# Fitting an antibody to a Bacillus spore coat protein

A histidine, set in a loop just after a serine and a glutamate, was the landmark of this site on a spore coat protein from an unclassified Bacillus. The binder was an antibody Fv, numbered here sequentially along each chain. All structures and binding outcomes were computed, and none was checked by experiment.

Target: MVKRGETMDELNNKRNTCFGELLERMKDVKIPCCVYIKKGNLFNFPANHSYYDCVLTPVFKIMRVEKKSGCIELSPLIPIDIEGCPSDLSEHLFSLVETNDRFTFQLDCICGIIGLPPELVNQCLPPIEPKC

Starting design: VH: DVQLQESGPSLVKPSQTLSLTCSVTGDSVISNVWSWIRKFPGNRLEYMGYVDFFGKTYYNPSLKSRISITRDTSKNQYYLDLNSVTTEDTATYYCANNSGDYWGQGTLVTVSA VL: DIVLTQSPATLSVTPGNSVSLSCRASQSVSLYLHWYQQKSHESPRLLIKFVSILESGIPSRFSGSGSGTDFTLSINSVETEDFGMYFCQQDKNRPSTFGGGTKLEIK

Folding the sequences together gives this model.
């Protein structure tokens, strides 16, 4: 509900500040996330890594939050199973592998966020090569 | 710390629906894959199914179309409904995350006339 | 369904001795074999995931080994707190299944 005297810019800044604070906290606690964009679509990114070529992933690490400009920098994480193969998030998820890919969203593009367990990020596999 | 607690009736009559609630604290219900497991008399464990990060479900075929697992993100809970129960559904019911790190205390449900 | 057969059904041991519990799968489960402990009136507690990876907070006297269809949980120098039920679980193939359990009891 708009308070008396507030402009649309002030309301947008309030919304961006709230979301930005959540994202900054998630970044600080190292919580990986999935991002919903317009109309509730889950955003997927074709991530690359030395062992994985063009793996479509919905999971990201928050690299930077710029609350004044309303931007967020994300890096895709590749979900893998214990055998080092790309996995879904439901049954065989063992680790979220960091990548060197980066991309930036405007906060206004994000409709929702799911946090995932941070202990999954870079959980070490035994010294085996991926079988897939 | 993540904590899970089952709640619901301890006694259900045959042919009725068994309905249980798992209350999650210390984590968001949308931030994990949540499952139901039951333990029959005689120490036999049965995996019942899960609901994932996106609200998708999987159900053990042994339960066929009798089972439903849902969640409510506003209450931070997820639920088990088991239809058309018989005395063979008497068991201790556990909620847990699917990787098995967190378990509720379990609730005994007896199905009896 | 993949059947997990645990043996023995009951294992009696004097504290300080070492034991091994067996779990055999009706078909290969690769690395998707997990071990749980359940004491009376308690919930299951994950001990070992993926055959041999010790869960955080579990004493190092617990270890797991095996491959494919034959798996072993070993407890070196059993302590009084270790008595209870032990279950193996596979989640390689749907549905996930559990073994029938081994009761570890004081001799």
């Amino acid at each position: 509900m708009v308070k008396r005297g507030e402009t649309m810019d002030e309301l947008n800044n309030k919304r961006n500040t709230c979301f930005g604070e959540l994202l900054e906290r998630m970044k600080d606690v190292k919580i990986p996330c999935c991002v919903y964009i317009k109309k509730g679509n889950l955003f997927n990114f074709p991530a690359n890594h030395s062992y994985y070529d063009c793996v479509l992933t919905p999971v990201f690490k928050i690299m930077r939050v710029e609350k004044k400009s309303g931007c967020i920098e994300l890096s895709p994480l590749i979900p893998i199973d214990i055998e080092g193969c790309p996995s879904d998030l439901s049954e065989h998820l063992f680790s979220l592998v960091e990548t060197n890919d980066r991309f930036t969203f405007q906060l206004d593009c994000i409709c929702g966020i799911i946090g995932l367990p941070p202990e999954l990020v870079n959980q070490c596999l035994p010294p085996i090569e991926p079988k897939c | 710390d993540v904590q899970l607690q089952e709640s619901g009736p301890s006694l259900v009559k045959p042919s009725q629906t068994l309905s249980l609630t798992c209350s999650v604290t210390g984590d968001s219900v949308i931030s994990n894959v949540w499952s139901w497991i039951r333990k029959f008399p005689g120490n036999r464990l049965e995996y019942m199914g899960y609901v994932d990060f996106f609200g998708k479900t999987y159900y053990n075929p042994s339960l066929k179309s009798r089972i439903s697992i849902t969640r409510d993100t506003s209450k931070n809970q997820y639920y088990l409904d088991l239809n058309s129960v018989t005395t063979e559904d008497t068991a201790t019911y556990y909620c847990a995350n699917n990787s098995g790190d967190y378990w509720g205390q379990g609730t005994l449900v007896t199905v009896s006339a | 369904d993949i059947v997990l057969t645990q043996s023995p059904a009951t294992l009696s041991v004097t504290p300080g001795n070492s034991v091994s519990l067996s779990c055999r799968a009706s078909q290969s489960v690769s690395l998707y074999l997990h071990w749980y402990q359940q004491k009376s009136h308690e919930s299951p507690r994950l001990l070992i995931k993926f055959v041999s990876i010790l869960e955080s907070g579990i004493p190092s006297r617990f270890s797991g080994s095996g491959s494919g269809t034959d798996f072993t949980l070993s407890i070196n120098s059993v302590e009084t707190e270790d008595f209870g039920m032990y279950f193996c679980q596979q989640d390689k193939n749907r549905p996930s299944t559990f073994g029938g359990g081994t009761k570890l009891e004081i001799k």

At the start, the heavy chain met target Leu89, Ser90 and Glu91, along with Leu42 and Ile114 through Leu116. The light chain covered Ile82, Glu83, Glu91, His92 and Phe94.

## Step 1: heavy-chain I30Y/F53L

Heavy-chain Ile30 grazed target Ile113 and Ile114, while heavy-chain Phe53 rested against Leu89 and Leu116. Mutating both left predicted binding about the same, so the start remained the working design. Tyr30 settled against target Ile114, but Leu53 made only glancing contacts, so a gain may have offset a loss.

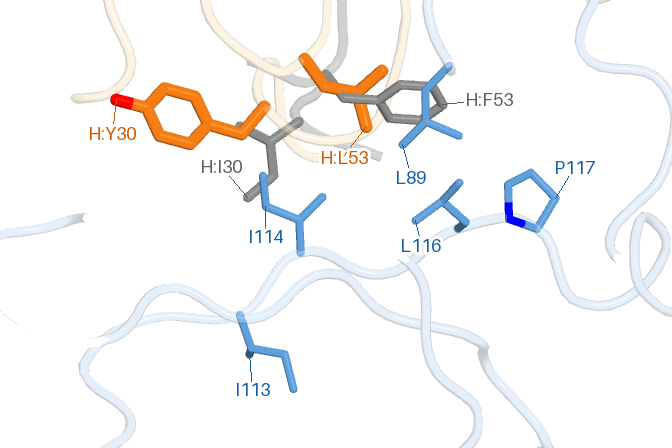
Heavy-chain I30Y/F53L near target Leu89, Ile114 and Leu116, with old side chains gray, new ones orange and target residues blue. These views use one predicted model apiece and draw its polar contacts as dashes; the text counts only contacts that most of the models share.

## Step 2: light-chain F50D/K92G

Light-chain Phe50 lay against target Ile82 and Phe94, and light-chain Lys92 brushed His92. The variant was far less likely to bind, by the model, and was dropped. It could not be placed reliably on the target. A carboxylate would plausibly suit that hydrophobic patch poorly, and glycine may have loosened its loop, but the two effects were not separated.

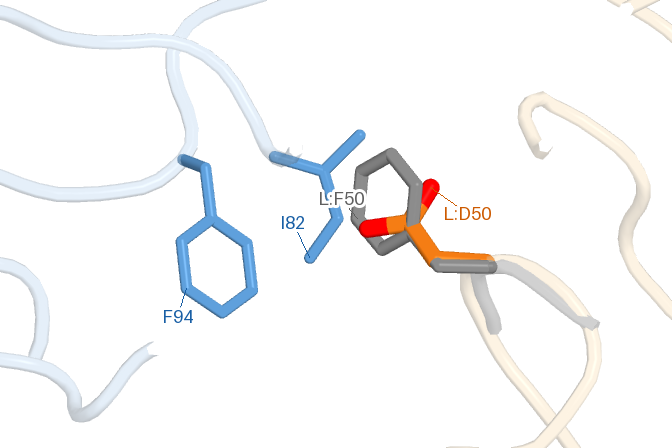
Light-chain F50D, laid onto the earlier design's pose, beside target Ile82 and Phe94.

## Step 3: heavy-chain V33L/Y50W

Heavy-chain Val33 just reached target Leu89 and Ser90. Heavy-chain Tyr50 leaned on Ser90 and Glu91, hydrogen-bonding to the latter. The pair was predicted to improve binding and entered the working design.

Trp50 bonded to the target's Ser90 backbone and stayed against Glu91, while Leu33 remained peripheral. Heavy-chain Tyr58 also engaged Ser90, and heavy-chain Phe53 reached Pro117. A closer fit around Ser90 may explain the gain.

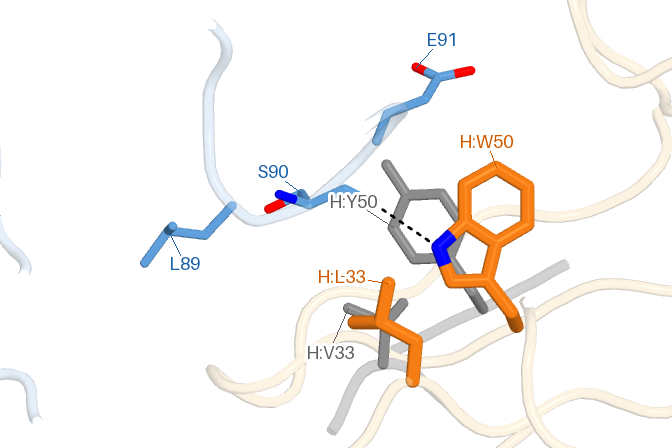
Heavy-chain V33L/Y50W with target Leu89, Ser90 and Glu91.

## Step 4: heavy-chain F54M and light-chain S30T/F50L

Heavy-chain Phe54 sat among target Cys34, Leu42, Leu89 and Ile114. Light-chain Ser30 hydrogen-bonded to Glu83, and light-chain Phe50 spanned Ile82 and Phe94. This combination came out behind in the prediction and was discarded.

Met54 lost target Leu89, Leu50 lost Phe94, and Thr30 lost the Glu83 bond. Hydrogen bonds from heavy-chain Ser31 and Asp52 also disappeared. The flat rings probably covered these nonpolar surfaces better, though any of the losses could have mattered.

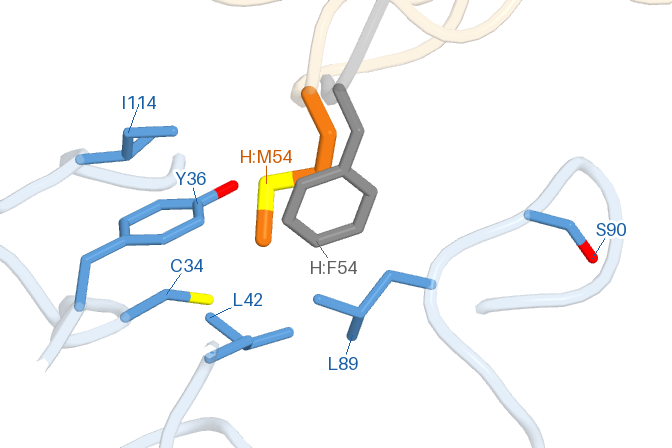
Heavy-chain F54M among target Cys34, Leu42, Leu89 and Ile114.

## Step 5: light-chain Y32H

Light-chain Tyr32 contacted target Ile82 and His92. Histidine made no appreciable difference to expected affinity and was not kept. It retained both contacts and added a hydrogen bond to target Glu83. That bond may have done little more than replace one with water.

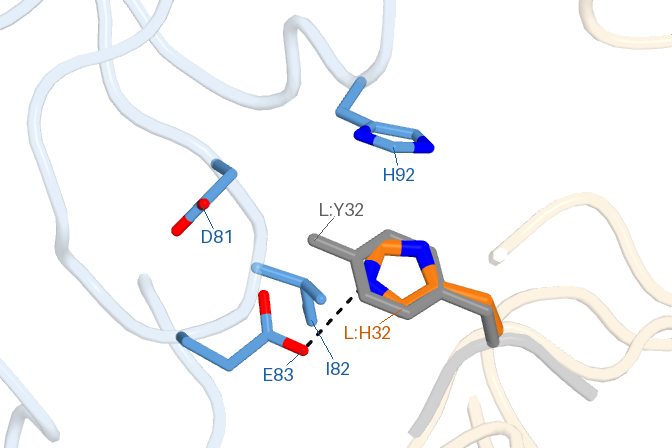
Light-chain Y32H beside target Ile82, Glu83 and His92.

## Step 6: heavy-chain F54W and light-chain I53F

Heavy-chain Phe54 occupied its hydrophobic cluster, and light-chain Ile53 by now rested on target Pro126. Enlarging both was predicted to diminish binding sharply, and the working design stood.

Trp54 kept target Leu42 and Leu89 and reached Pro58, but gave up Cys34 and Ile114. Light-chain Phe53 added target Phe94. A poor fit for the bulky indole seems likely, although the light-chain mutation may share the blame.

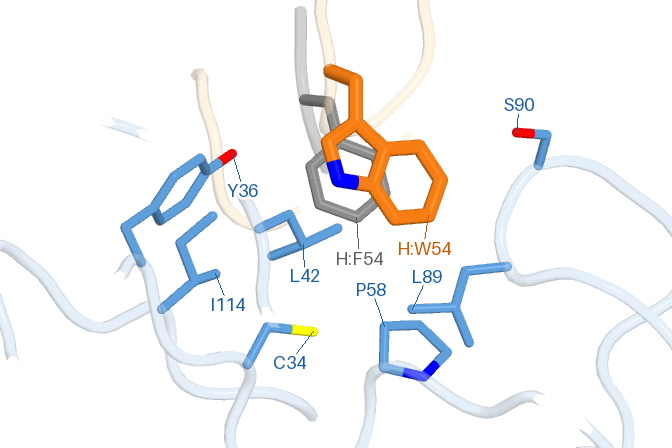
Heavy-chain F54W with target Cys34, Leu42, Pro58, Leu89 and Ile114.

## Step 7: heavy-chain I30Y

Heavy-chain Ile30 skimmed target Ile114 and Gly115. Tyrosine alone came out level in the prediction and was not adopted. It touched the same two residues just as lightly, suggesting that its extra surface went unused.

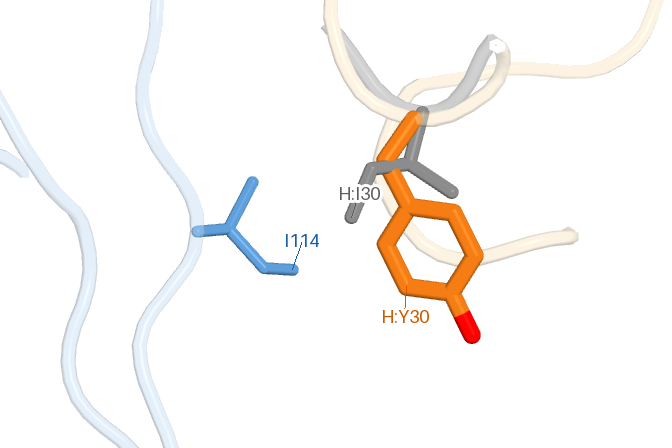
Heavy-chain I30Y next to target Ile114.

## Step 8: heavy-chain I30Y/W50Y and light-chain I53L

Heavy-chain Ile30 still skimmed target Ile114 and Gly115, heavy-chain Trp50 engaged the Ser90 backbone and Glu91, and light-chain Ile53 lay on Pro126. Together the three mutations were expected to enhance affinity, and all were carried forward.

Tyr50 kept the backbone bond but no longer pressed on target Glu91. Leu53 stayed on Pro126, and Tyr30 only grazed Gly115, which lost its bond to heavy-chain Ser31. These contacts did not explain the gain.

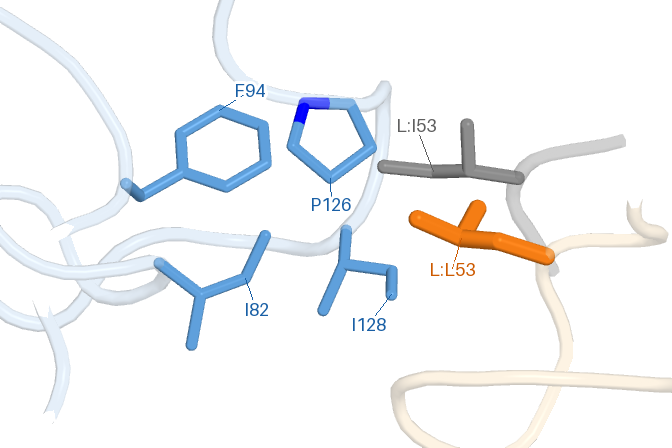
Light-chain I53L among target Ile82, Phe94, Pro126 and Ile128.

## Step 9: heavy-chain Y50F/F53S and light-chain R94L

Heavy-chain Tyr50 bonded to the target's Ser90 backbone, heavy-chain Phe53 covered Leu89 and Pro117, and light-chain Arg94 formed a salt bridge with Glu91. Replacing all three was predicted to impair binding severely, so none was kept.

No dependable bound arrangement emerged. Removing a hydroxyl, a hydrophobic ring and a positive charge at once probably left this target loop with too few partners.

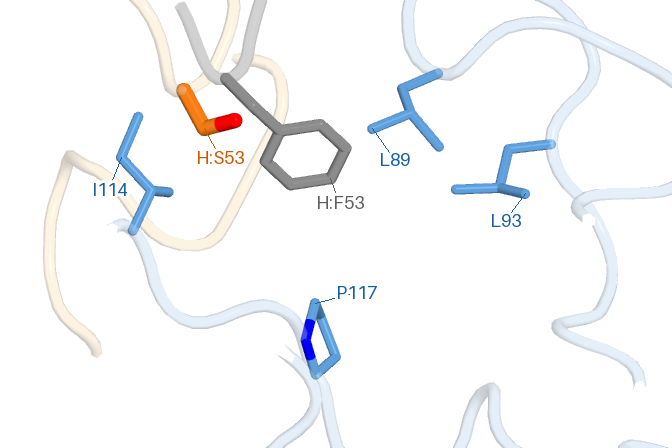
Heavy-chain F53S, superimposed on the earlier design's pose, near target Leu89, Leu93, Ile114 and Pro117.

## Step 10: heavy-chain D52G/F53I and light-chain S30T

Heavy-chain Asp52 hydrogen-bonded to target Ser90, heavy-chain Phe53 lay on Leu89 and Pro117, and light-chain Ser30 bonded to Glu83. By the model, this variant was less likely to bind, and it was set aside.

Gly52 made no lasting contact, Ile53 shifted to target Leu116, and Thr30 again failed to bond with Glu83. Heavy-chain Tyr50 also lost its backbone bond. The missing hydrogen bonds may have outweighed new packing by heavy-chain Tyr30 and Leu33.

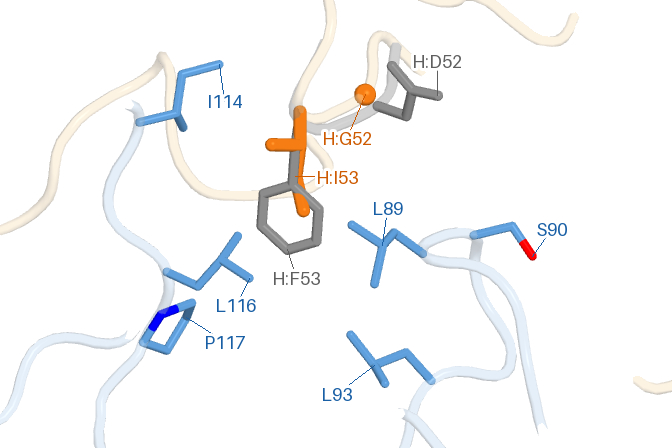
Heavy-chain D52G/F53I with target Leu89, Ser90, Leu116 and Pro117.

## Step 11: heavy-chain L33V

Heavy-chain Leu33 made only faint contact with target Leu89 and Ser90. Returning to valine was expected to reduce affinity, so leucine stayed.

Val33 touched the same residues just as faintly. However, heavy-chain Tyr50 moved its bond to target Glu91, heavy-chain Tyr58 stopped packing against Ser90, and light-chain Lys92 lost a backbone bond to His92. Leucine may therefore have helped indirectly, by positioning its neighbors.

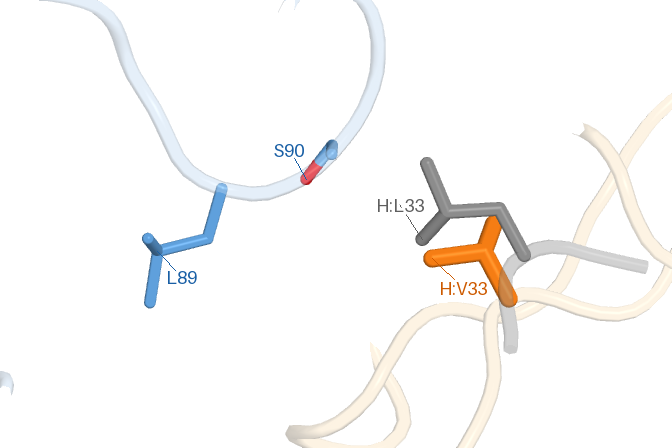
Heavy-chain L33V beside target Leu89 and Ser90.

## Step 12: light-chain D91T

Light-chain Asp91 hydrogen-bonded to target His92 through its own backbone. Predicted binding held steady with threonine, and the working design was unchanged. The bond survived, presumably because it needed no particular side chain, while heavy-chain contacts around target Ser90 and Glu91 were reshuffled.

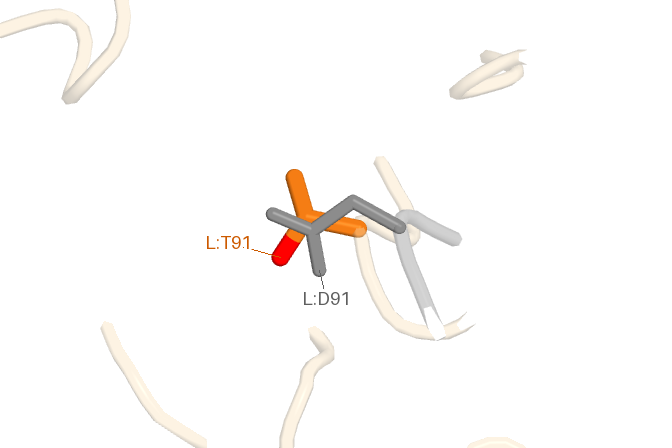
Light-chain D91T, with no target residue near enough to be drawn.

## Step 13: heavy-chain F53Y and light-chain L53I

Heavy-chain Phe53 covered target Leu89 and Pro117, and light-chain Leu53 touched Pro126. The prediction put this pair about even with the working design, which was retained. Tyr53 kept both contacts and added target Leu116, while Ile53 stayed on Pro126. Both swaps apparently preserved the chemistry that mattered.

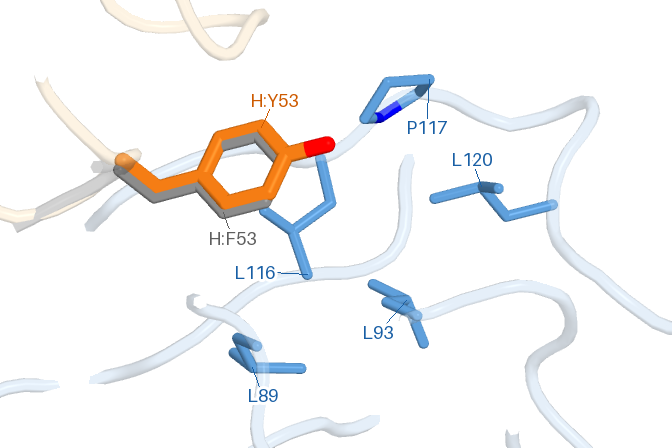
Heavy-chain F53Y near target Leu89, Leu116 and Pro117.

## Step 14: light-chain D91F

Light-chain Asp91 still offered only its backbone bond to target His92. Phenylalanine was predicted to boost binding and joined the working design.

Phe91 kept that bond and lay against target Glu91. Heavy-chain contacts shifted much as with threonine: Tyr50 bonded to target Glu91, and Asp52 released Ser90. Since threonine had also removed the negative charge without benefit, the ring's added packing is the likelier explanation.

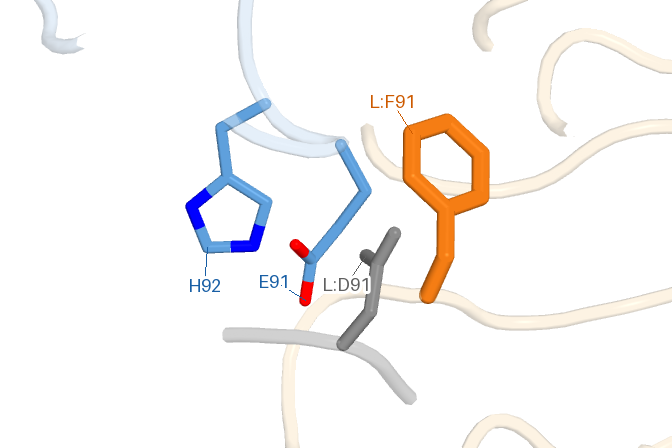
Light-chain D91F with target Glu91 and His92.

## The resulting design

The step 14 design was the best overall and came out far ahead of the start in the prediction. It carried heavy-chain I30Y/V33L and light-chain I53L/D91F, with heavy-chain position 50 back at tyrosine.

Final design: VH: DVQLQESGPSLVKPSQTLSLTCSVTGDSVYSNLWSWIRKFPGNRLEYMGYVDFFGKTYYNPSLKSRISITRDTSKNQYYLDLNSVTTEDTATYYCANNSGDYWGQGTLVTVSA VL: DIVLTQSPATLSVTPGNSVSLSCRASQSVSLYLHWYQQKSHESPRLLIKFVSLLESGIPSRFSGSGSGTDFTLSINSVETEDFGMYFCQQFKNRPSTFGGGTKLEIK

In its confidently modelled interface, heavy-chain Tyr30 lay against target Ile31 and Gly115 through Pro118, and light-chain Leu53 met Phe94. Heavy-chain Asp101 sat near target Glu119, a possible repulsion that went untested.

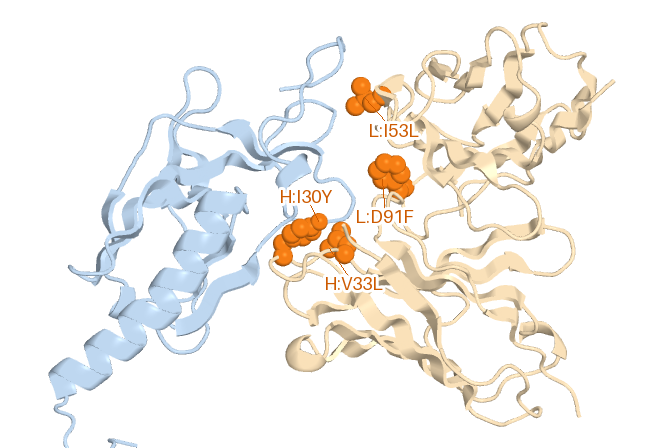
The whole final complex, with the target pale blue, the binder pale orange and side chains that differ from the start as orange spheres.

## What this target wants

The predictions favored aromatic rings on the hydrophobic patches. Heavy-chain Phe54 suited target Cys34, Leu42, Leu89 and Ile114, heavy-chain Phe53 or Tyr53 suited Leu89 and Pro117, and light-chain Phe50 suited Ile82 and Phe94.

Around target Ser90, Glu91 and His92, they favored heavy-chain Leu33 and light-chain Phe91, the two preferences isolated by single mutations. The leading designs also kept a hydrogen-bonding aromatic at heavy-chain position 50, light-chain Arg94 opposite Glu91, and light-chain Ser30 opposite Glu83.

On the evidence of combined mutations, the predictions argued against small or charged replacements for the rings, methionine or tryptophan at heavy-chain position 54, and removing several polar partners of target Glu83, Ser90 and Glu91 at once.